The starting design is a helical minibinder of 82 residues, modelled against the divalent-cation tolerance protein CutA from Candidatus Nitrosacidococcus.

Target: MVINNKSYQLVLSTYPDSETAKKTAISLVNAQYAACVNVIPKLISIYKWQEKIKYEEECLLLVKSRSDYYSLVEEMIRTQHPYDLPEIIAVPIEVGLNGYLAWIDKALSQ

Starting binder: DQIFQNAKIAARALQREVEAHARSESLAEGMKLFRGYDRNPPKTIAELERFFSEILAVLQGDPRLHKFSVLAEHPLRMLAKQ

This is the structural model for those sequences.
């Protein structure tokens, strides 16, 4: 039987500042839960809160990993995140450069 | 100790994921795996190694739980590197 249903995955989480985002990114890579984490230092979050539109400057954590590691990634983020209810969502990587995807596998298993 | 803290994070992730799945699928064995964990979680590296080893054996032996094996295999590998 051939098992081929693992998928590569991007996990996204927003952070209030780049310092807390970088701390989590370093933790994820050091624990080998992620192959690479990008910290995007500035985005504008727009949402409604208590009948008012809010504007927040935040940072984006972009985590490159695999679906079978998701629970490890989520728990690390939840533990270190400054919010009580952090945004943590995942998007499957439908396709990628084979050498790059193979590198993700190596980074997670070294 | 970062290796110890990472293993504790992994233990919680493993517990939450397996229990959620066992609950949604009504798998009594999965629900029993973590009996007592909340009141007395592993507190030492040796206890964590035993915890992951025992749970991994169950996960690998049950086709309904086998998909969670990486959540125990990975922390065991990281603990062995110390």
């Amino acid at each position: 039987m051939v098992i081929n249903n693992k998928s590569y995955q991007l996990v996204l989480s927003t952070y209030p500042d780049s310092e807390t985002a970088k701390k989590t990114a370093i933790s994820l890579v050091n624990a080998q839960y992620a192959a690479c984490v990008n910290v995007i230092p500035k985005l504008i979050s727009i949402y409604k809160w208590q009948e008012k539109i809010k504007y927040e400057e935040e940072c984006l954590l972009l985590v490159k990993s695999r679906s079978d590691y998701y629970s490890l990634v989520e728990e690390m983020i939840r533990t270190q995140h400054p919010y009580d209810l952090p945004e943590i969502i995942a998007v499957p990587i439908e396709v990628g450069l084979n050498g790059y995807l193979a590198w993700i596998d190596k980074a997670l298993s070294q | 100790d970062q290796i110890f803290q990472n293993a504790k994070i992994a233990a919680r992730a493993l517990q939450r994921e397996v229990e959620a799945h066992a609950r949604s699928e009504s798998l009594a064995e999965g629900m029993k795996l973590f009996r007592g964990y909340d009141r007395n979680p592993p507190k030492t590296i040796a206890e964590l190694e035993r915890f992951f080893s025992e749970i991994l054996a169950v996960l690998q032996g049950d086709p309904r739980l086998h998909k969670f094996s990486v959540l125990a295999e990975h922390p065991l590998r990281m603990l062995a590197k110390q």

The binder rests on its first and fourth helices. On the first, Ile9, Arg12, Ala13, Arg16 and Glu17 line the target helix that carries Ser71, Leu72, Glu75 and Met76. On the fourth, Val70 and Leu71 cover target Asp68, Tyr69, Ser71 and Leu72, while His74, Arg77, Met78 and Lys81 reach the target's Ala31–Tyr33 stretch and C-terminus. Every structure and change in binding here is predicted, not measured. Each variant mutates the template, the best binder so far.

Would isoleucine 9 to tyrosine, arginine 16 to glutamate and leucine 71 to histidine disrupt binding? Yes, severely, in the prediction, and no reliable pose emerges. In the template, Ile9 packs against target Glu75 and Met76, Leu71 covers target Ser71 and Leu72, and Arg16 forms a salt bridge with target Glu75. Rings may fit poorly, and Glu16 would face a like charge.

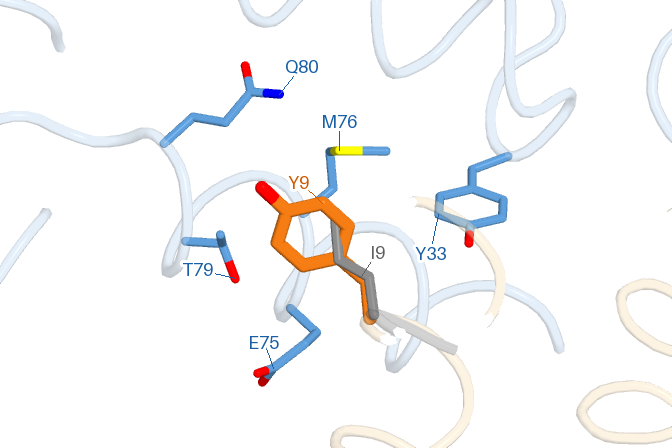
Isoleucine 9 to tyrosine, overlaid on the template's pose near target Tyr33, Glu75 and Met76, with the old side chain gray, the new one orange and target residues blue. Here and below, any dashes link polar atoms that lie close in one sampled model; the text counts only contacts that most of the models share.

Would glutamate 25 to arginine and leucine 48 to alanine be a step backward? No, a predicted step forward, and this variant becomes the template. Neither position holds a steady target contact before or after. Ile9 gains packing against target Tyr33, so an indirect adjustment of the fit is possible.

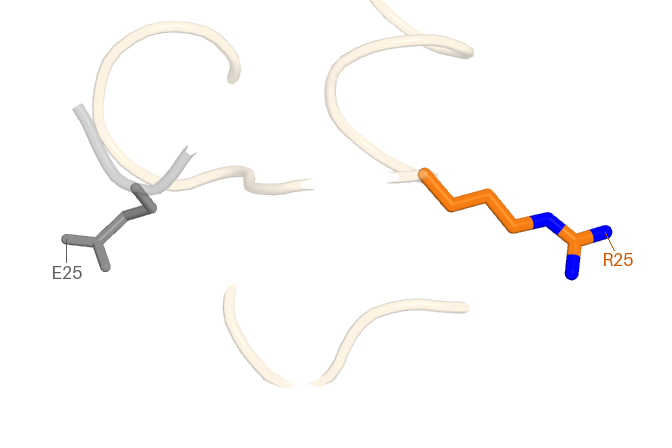
Glutamate 25 to arginine, with the old binder overlaid on the new pose and no target residue close enough to draw.

Would the binder bind better or worse after alanine 10 to methionine, alanine 13 to asparagine and methionine 78 to threonine? Much worse, the model suggests, with no dependable pose. Ala10 grazes target Tyr33 and Leu72, and Ala13 sits against target Ser71 and Leu72, so larger side chains may hold the helices apart. Threonine may also fall short of target Gln32, which Met78 touches.

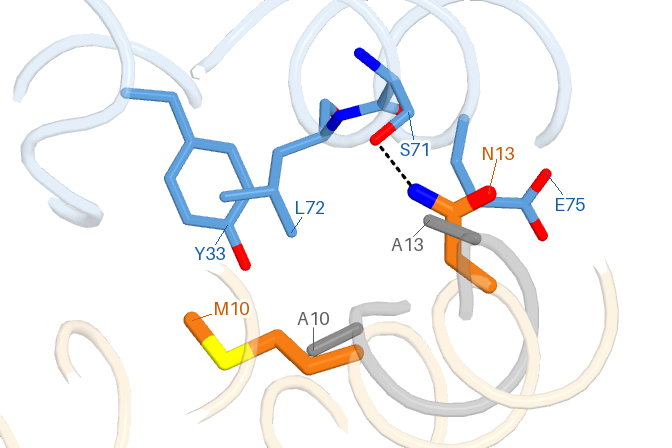
Alanine 13 to asparagine and alanine 10 to methionine, with target Tyr33, Ser71, Leu72 and Glu75.

Would arginine 12 to glutamine, glutamate 17 to glutamine and leucine 71 to valine disrupt binding? Yes, predicted binding falls sharply. Gln12 trades a salt bridge with target Glu75 for hydrogen bonds to target Glu75 and Thr79, while Gln17 preserves the hydrogen bond to target Ser71. The shorter Val71 keeps target Leu72 but loses Ser71, and Ala13 slips off target Leu72. Lost charge pairing and looser packing may both matter.

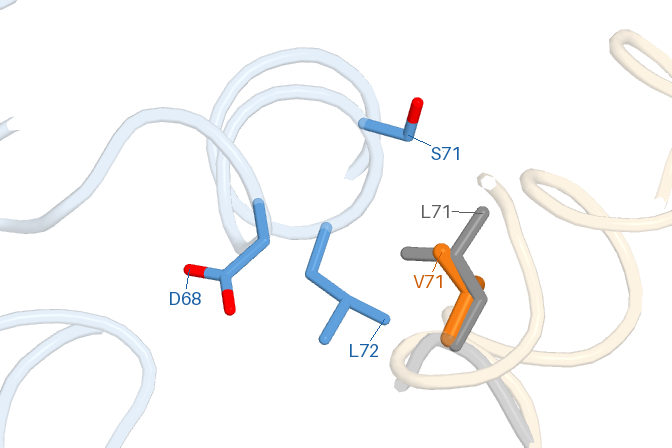
Leucine 71 to valine, with target Asp68, Ser71 and Leu72.

Would lysine 8 to arginine and phenylalanine 68 to tyrosine set the binder back? Yes, computed binding worsens greatly. Both mutations are conservative, and neither position touches the target steadily in either form, so the contacts leave this unexplained.

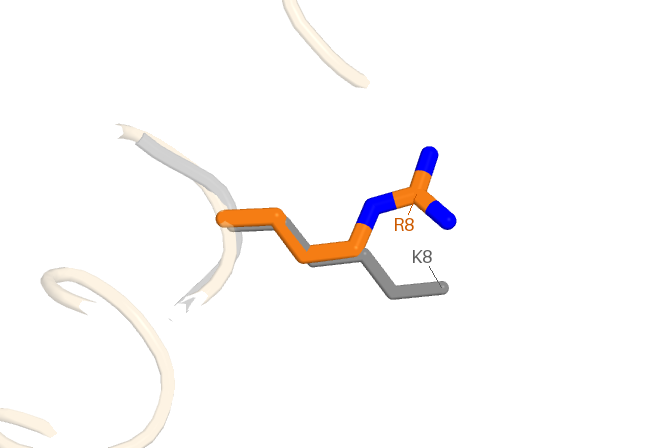
Lysine 8 to arginine, with no target residue within drawing range.

Is binding better or worse after isoleucine 9 to tyrosine and alanine 10 to valine? Far worse, by prediction, and the pose is uncertain. The template's Ile9 nestles among target Tyr33, Glu75, Met76 and Thr79. An aromatic ring there and a branched neighbour at position 10 plausibly overfill the space.

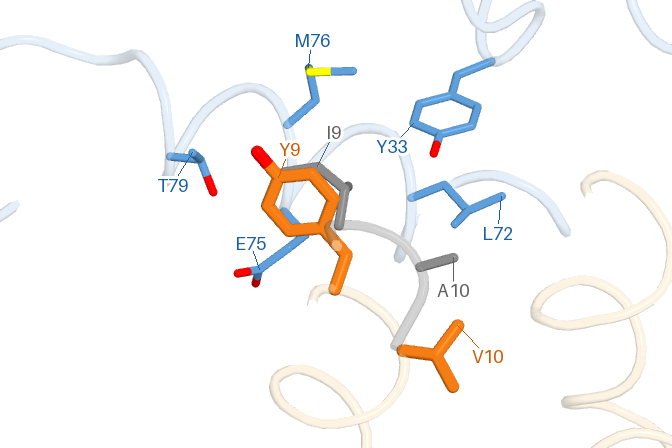
Isoleucine 9 to tyrosine and alanine 10 to valine, overlaid on the template's pose near target Tyr33, Leu72 and Met76.

Would isoleucine 9 to arginine, alanine 13 to glutamate and leucine 71 to methionine disrupt binding? Yes, heavily, in the model, which finds no convincing placement. Charges replace nonpolar side chains that pack against the target, and burying a charge is usually costly. Methionine keeps Leu71's hydrophobic character, but its own effect cannot be separated.

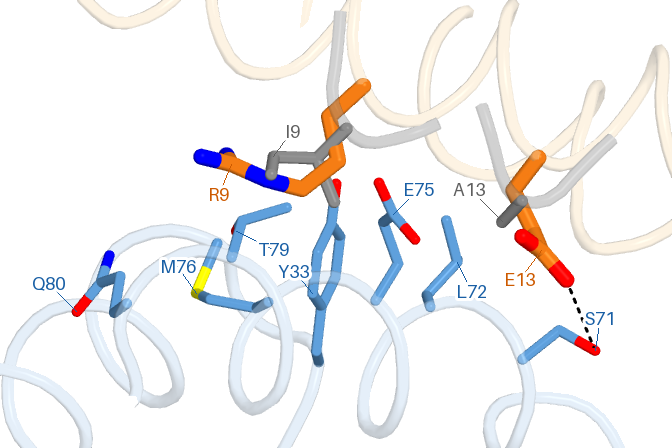
Isoleucine 9 to arginine and alanine 13 to glutamate, with target Tyr33, Ser71, Leu72, Glu75 and Met76.

Would isoleucine 9 to arginine, methionine 78 to arginine and lysine 81 to glutamate be a step backward? Yes, a large predicted one, without a trustworthy pose. Besides charging two packing positions, the variant removes the amine with which Lys81 hydrogen-bonds to target Gln32 and the backbone of target Gln110. Glutamate cannot act as that donor.

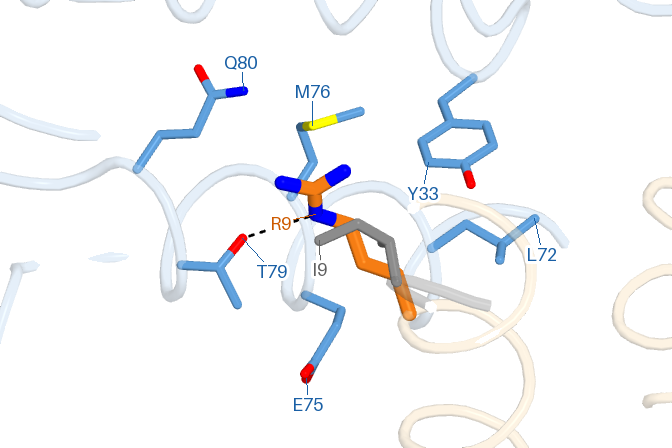
Isoleucine 9 to arginine, with target Tyr33, Glu75, Met76 and Thr79.

Would the binder fare better or worse with isoleucine 9 to valine and arginine 16 to tyrosine? Much worse, according to the prediction. Val9 retains target Tyr33, Glu75 and Met76 but no longer reaches Thr79. Arg16 lies against the like-charged target Arg78 in this template, whereas Tyr16 finds no steady partner. Ala13 also loses target Leu72, so reduced packing may outweigh any relief from repulsion.

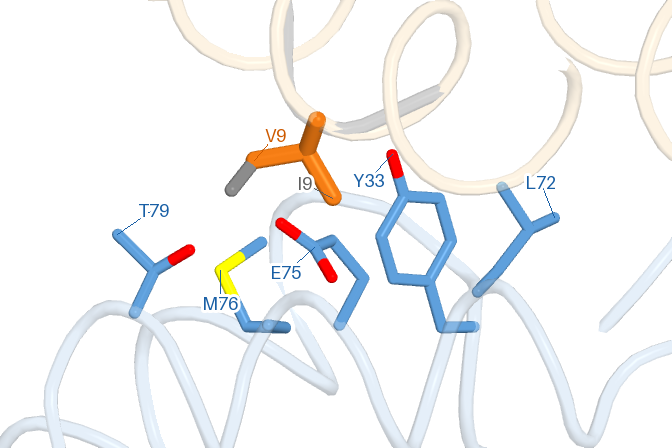
Isoleucine 9 to valine, with target Tyr33, Glu75, Met76 and Thr79.

Would arginine 16 to tyrosine, leucine 71 to lysine and arginine 77 to tryptophan disrupt binding? Yes, modelled binding deteriorates badly and no clear pose remains. Lysine brings a charge to where Leu71 covers the hydrophobic target Leu72. Rigid rings may also be poor substitutes for Arg16 beside target Arg78 and for Arg77, which hydrogen-bonds to target Tyr69.

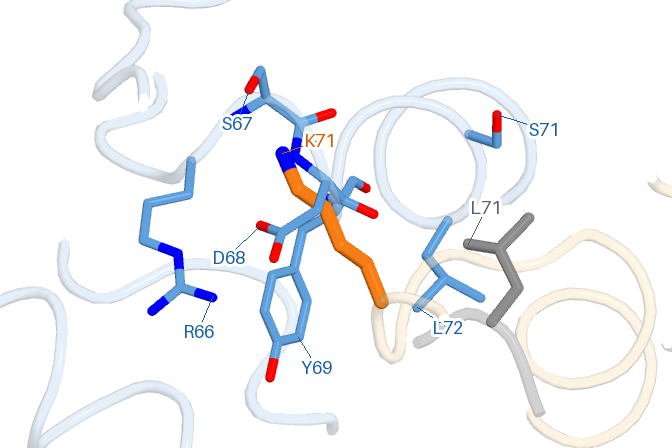
Leucine 71 to lysine, overlaid on the template's pose near target Asp68, Tyr69, Ser71 and Leu72.

Would lysine 8 to arginine, arginine 23 to aspartate and serine 69 to isoleucine be a step backward? No, predicted binding improves, and these mutations join the template. None of the positions has a steady target contact before or after, so the cause is unclear. Arg8 also appeared in the weaker variant with Tyr68, which suggests its company matters.

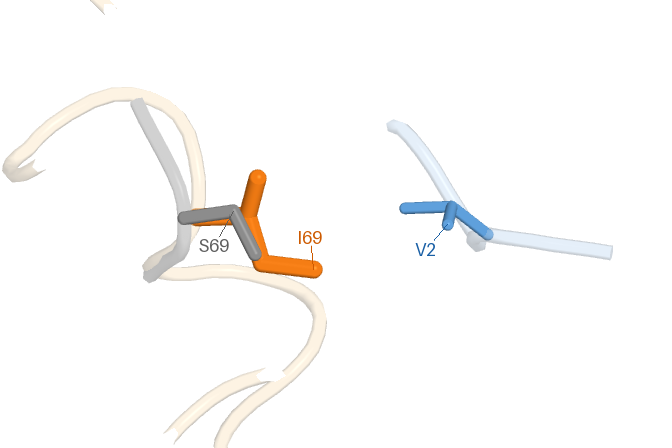
Serine 69 to isoleucine, with target Val2.

Would binding be better or worse after arginine 16 to glutamate, arginine 77 to serine and methionine 78 to leucine? Far worse, as computed, with the placement unresolved. In this template Arg16 pairs with target Glu75, which glutamate would probably repel. Serine seems too short for Arg77's hydrogen bonds to target Tyr69 and the Leu108 backbone, and leucine reshapes the contact with target Gln32.

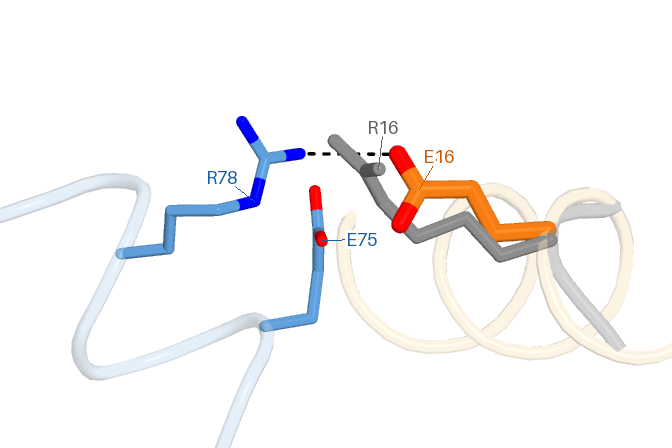
Arginine 16 to glutamate, with target Glu75 and Arg78.

Would alanine 10 to arginine and histidine 66 to leucine disrupt binding? Yes, drastically, the prediction says, and it settles on no firm pose. His66 has no steady target contact, while Ala10 just brushes target Tyr33 and Leu72. Methionine, valine and now arginine at position 10 all accompany large losses, hinting at little spare room.

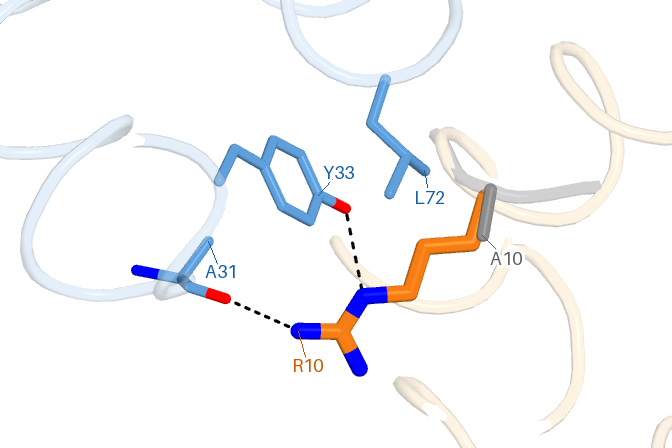
Alanine 10 to arginine, with target Ala31, Tyr33 and Leu72.

Would histidine 66 to aspartate, arginine 77 to serine and lysine 81 to asparagine set the binder back? Yes, a long way in the model. Position 66 stays out of contact. Ser77 only skims target Ser109, giving up the hydrogen bonds to target Tyr69 and Leu108, and Asn81 loses those to target Gln32 and Gln110. The shorter side chains apparently cannot span the gap.

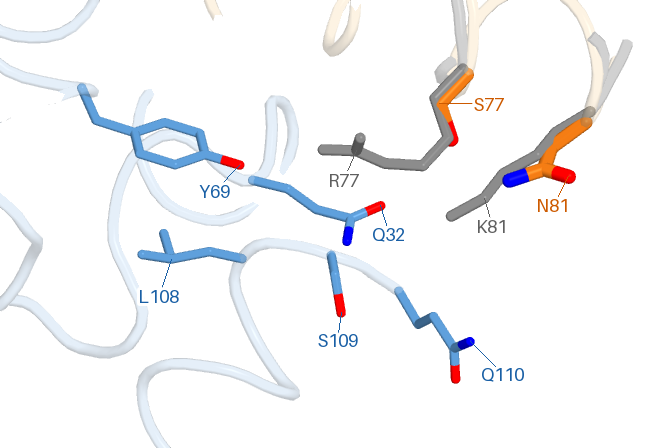
Arginine 77 to serine and lysine 81 to asparagine, with target Gln32, Tyr69, Leu108, Ser109 and Gln110.

Would the binder bind better or worse after arginine 77 to glutamine and lysine 81 to serine? Worse, by prediction. The same hydrogen bonds disappear, and neither replacement keeps a steady contact. With only these positions changed, the pair evidently matters, and polarity without length or positive charge seems insufficient.

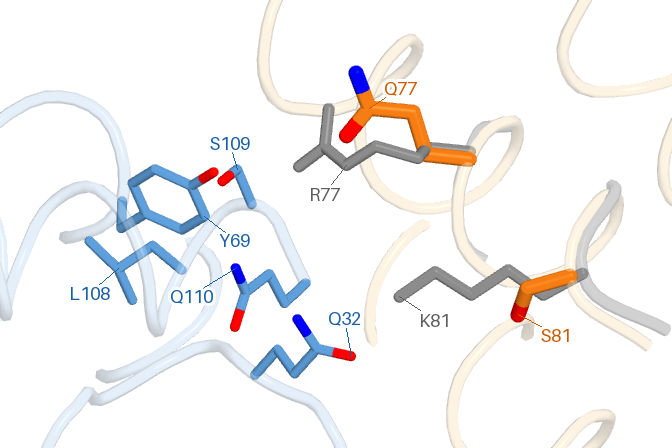
Arginine 77 to glutamine and lysine 81 to serine, with target Gln32, Tyr69, Leu108, Ser109 and Gln110.

Would asparagine 6 to aspartate, isoleucine 69 to alanine and valine 70 to proline disrupt binding? Yes, the expected loss is large, and no credible pose is found. Asn6 has a backbone hydrogen bond with target Tyr33, and Ile69 has no steady contact. Proline could distort the fourth helix just where Val70 meets target Asp68 and Tyr69.

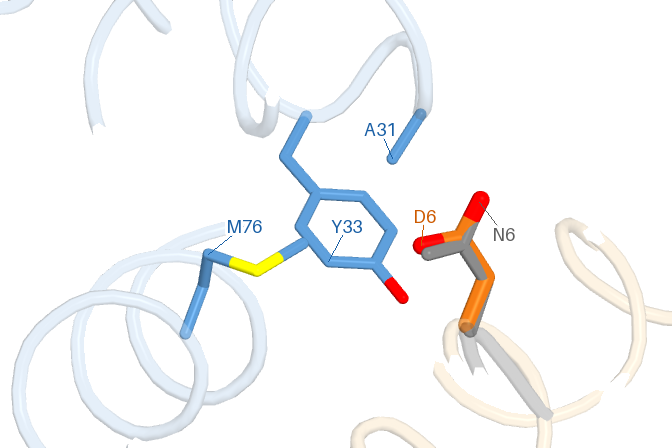
Asparagine 6 to aspartate, overlaid on the template's pose near target Ala31, Tyr33 and Met76.

Would arginine 12 to lysine and glutamate 17 to lysine be a step backward? Yes, predicted binding worsens. Lys12 still lies against target Glu75 but loses the salt bridge despite keeping its charge. Lys17 scarcely reaches target Ser71 and cannot accept a hydrogen bond as glutamate can. Side-chain geometry seems to count alongside charge.

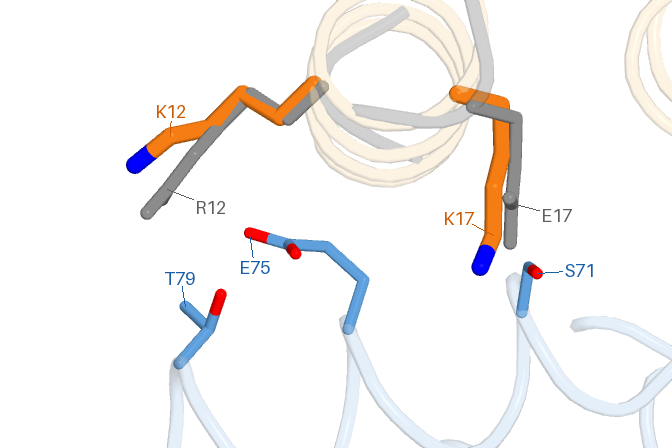
Arginine 12 to lysine and glutamate 17 to lysine, with target Ser71, Glu75 and Thr79.

Is binding better or worse after alanine 13 to asparagine and methionine 78 to serine? Considerably worse in the prediction, with no secure pose. Ala13 fits against target Ser71, Leu72 and Glu75, where a larger polar group may not fit, and serine probably cannot replace Met78's packing against target Gln32.

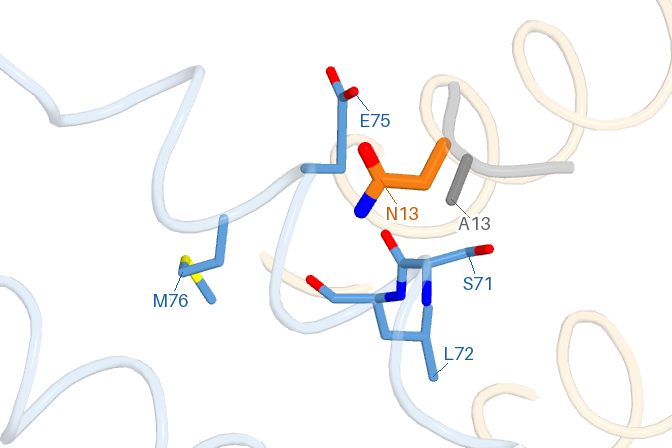
Alanine 13 to asparagine, overlaid on the template's pose near target Ser71, Leu72, Glu75 and Met76.

The best design overall carries lysine 8 to arginine, arginine 23 to aspartate, glutamate 25 to arginine, leucine 48 to alanine and serine 69 to isoleucine. It is predicted to bind far better than the start, with a confidently modelled interface.

Final binder: DQIFQNARIAARALQREVEAHADSRSLAEGMKLFRGYDRNPPKTIAEAERFFSEILAVLQGDPRLHKFIVLAEHPLRMLAKQ

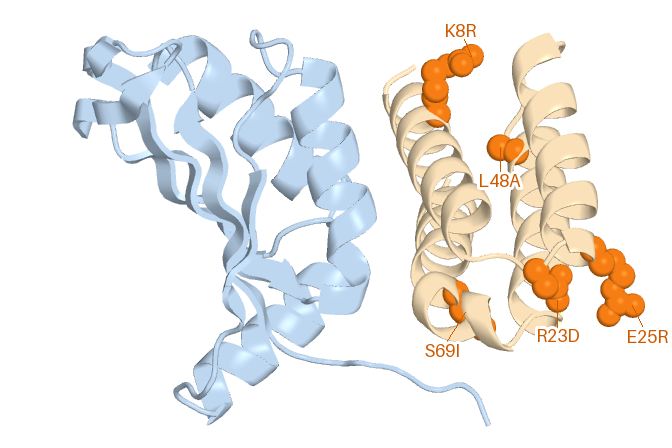
The final complex, with the target pale blue, the binder pale orange and side chains that differ from the start as orange spheres.

The predictions favor keeping the original contact residues, since the gains come from mutations outside the steady contacts. Because mutations always come in groups, preferences at single positions are inferences. Around target Tyr33, Leu72 and Met76, the binder appears to need medium-sized aliphatic residues, Ile9 and Leu71, beside the small Ala10 and Ala13. Arg12 and Arg16 suit target Glu75, Glu17 hydrogen-bonds to target Ser71, and the long donors Arg77 and Lys81 reach the target's C-terminal backbone. Val70 packs against target Tyr69 and Met78 against target Gln32, while His74, never varied, touches both.

The predictions argue against enlarging the two alanines, putting rings, charges or shorter side chains at binder positions 9 and 71, shortening the arginines or Lys81, and placing proline in the fourth helix. Even positions away from the target deserve care, as changes there can move predicted binding either way.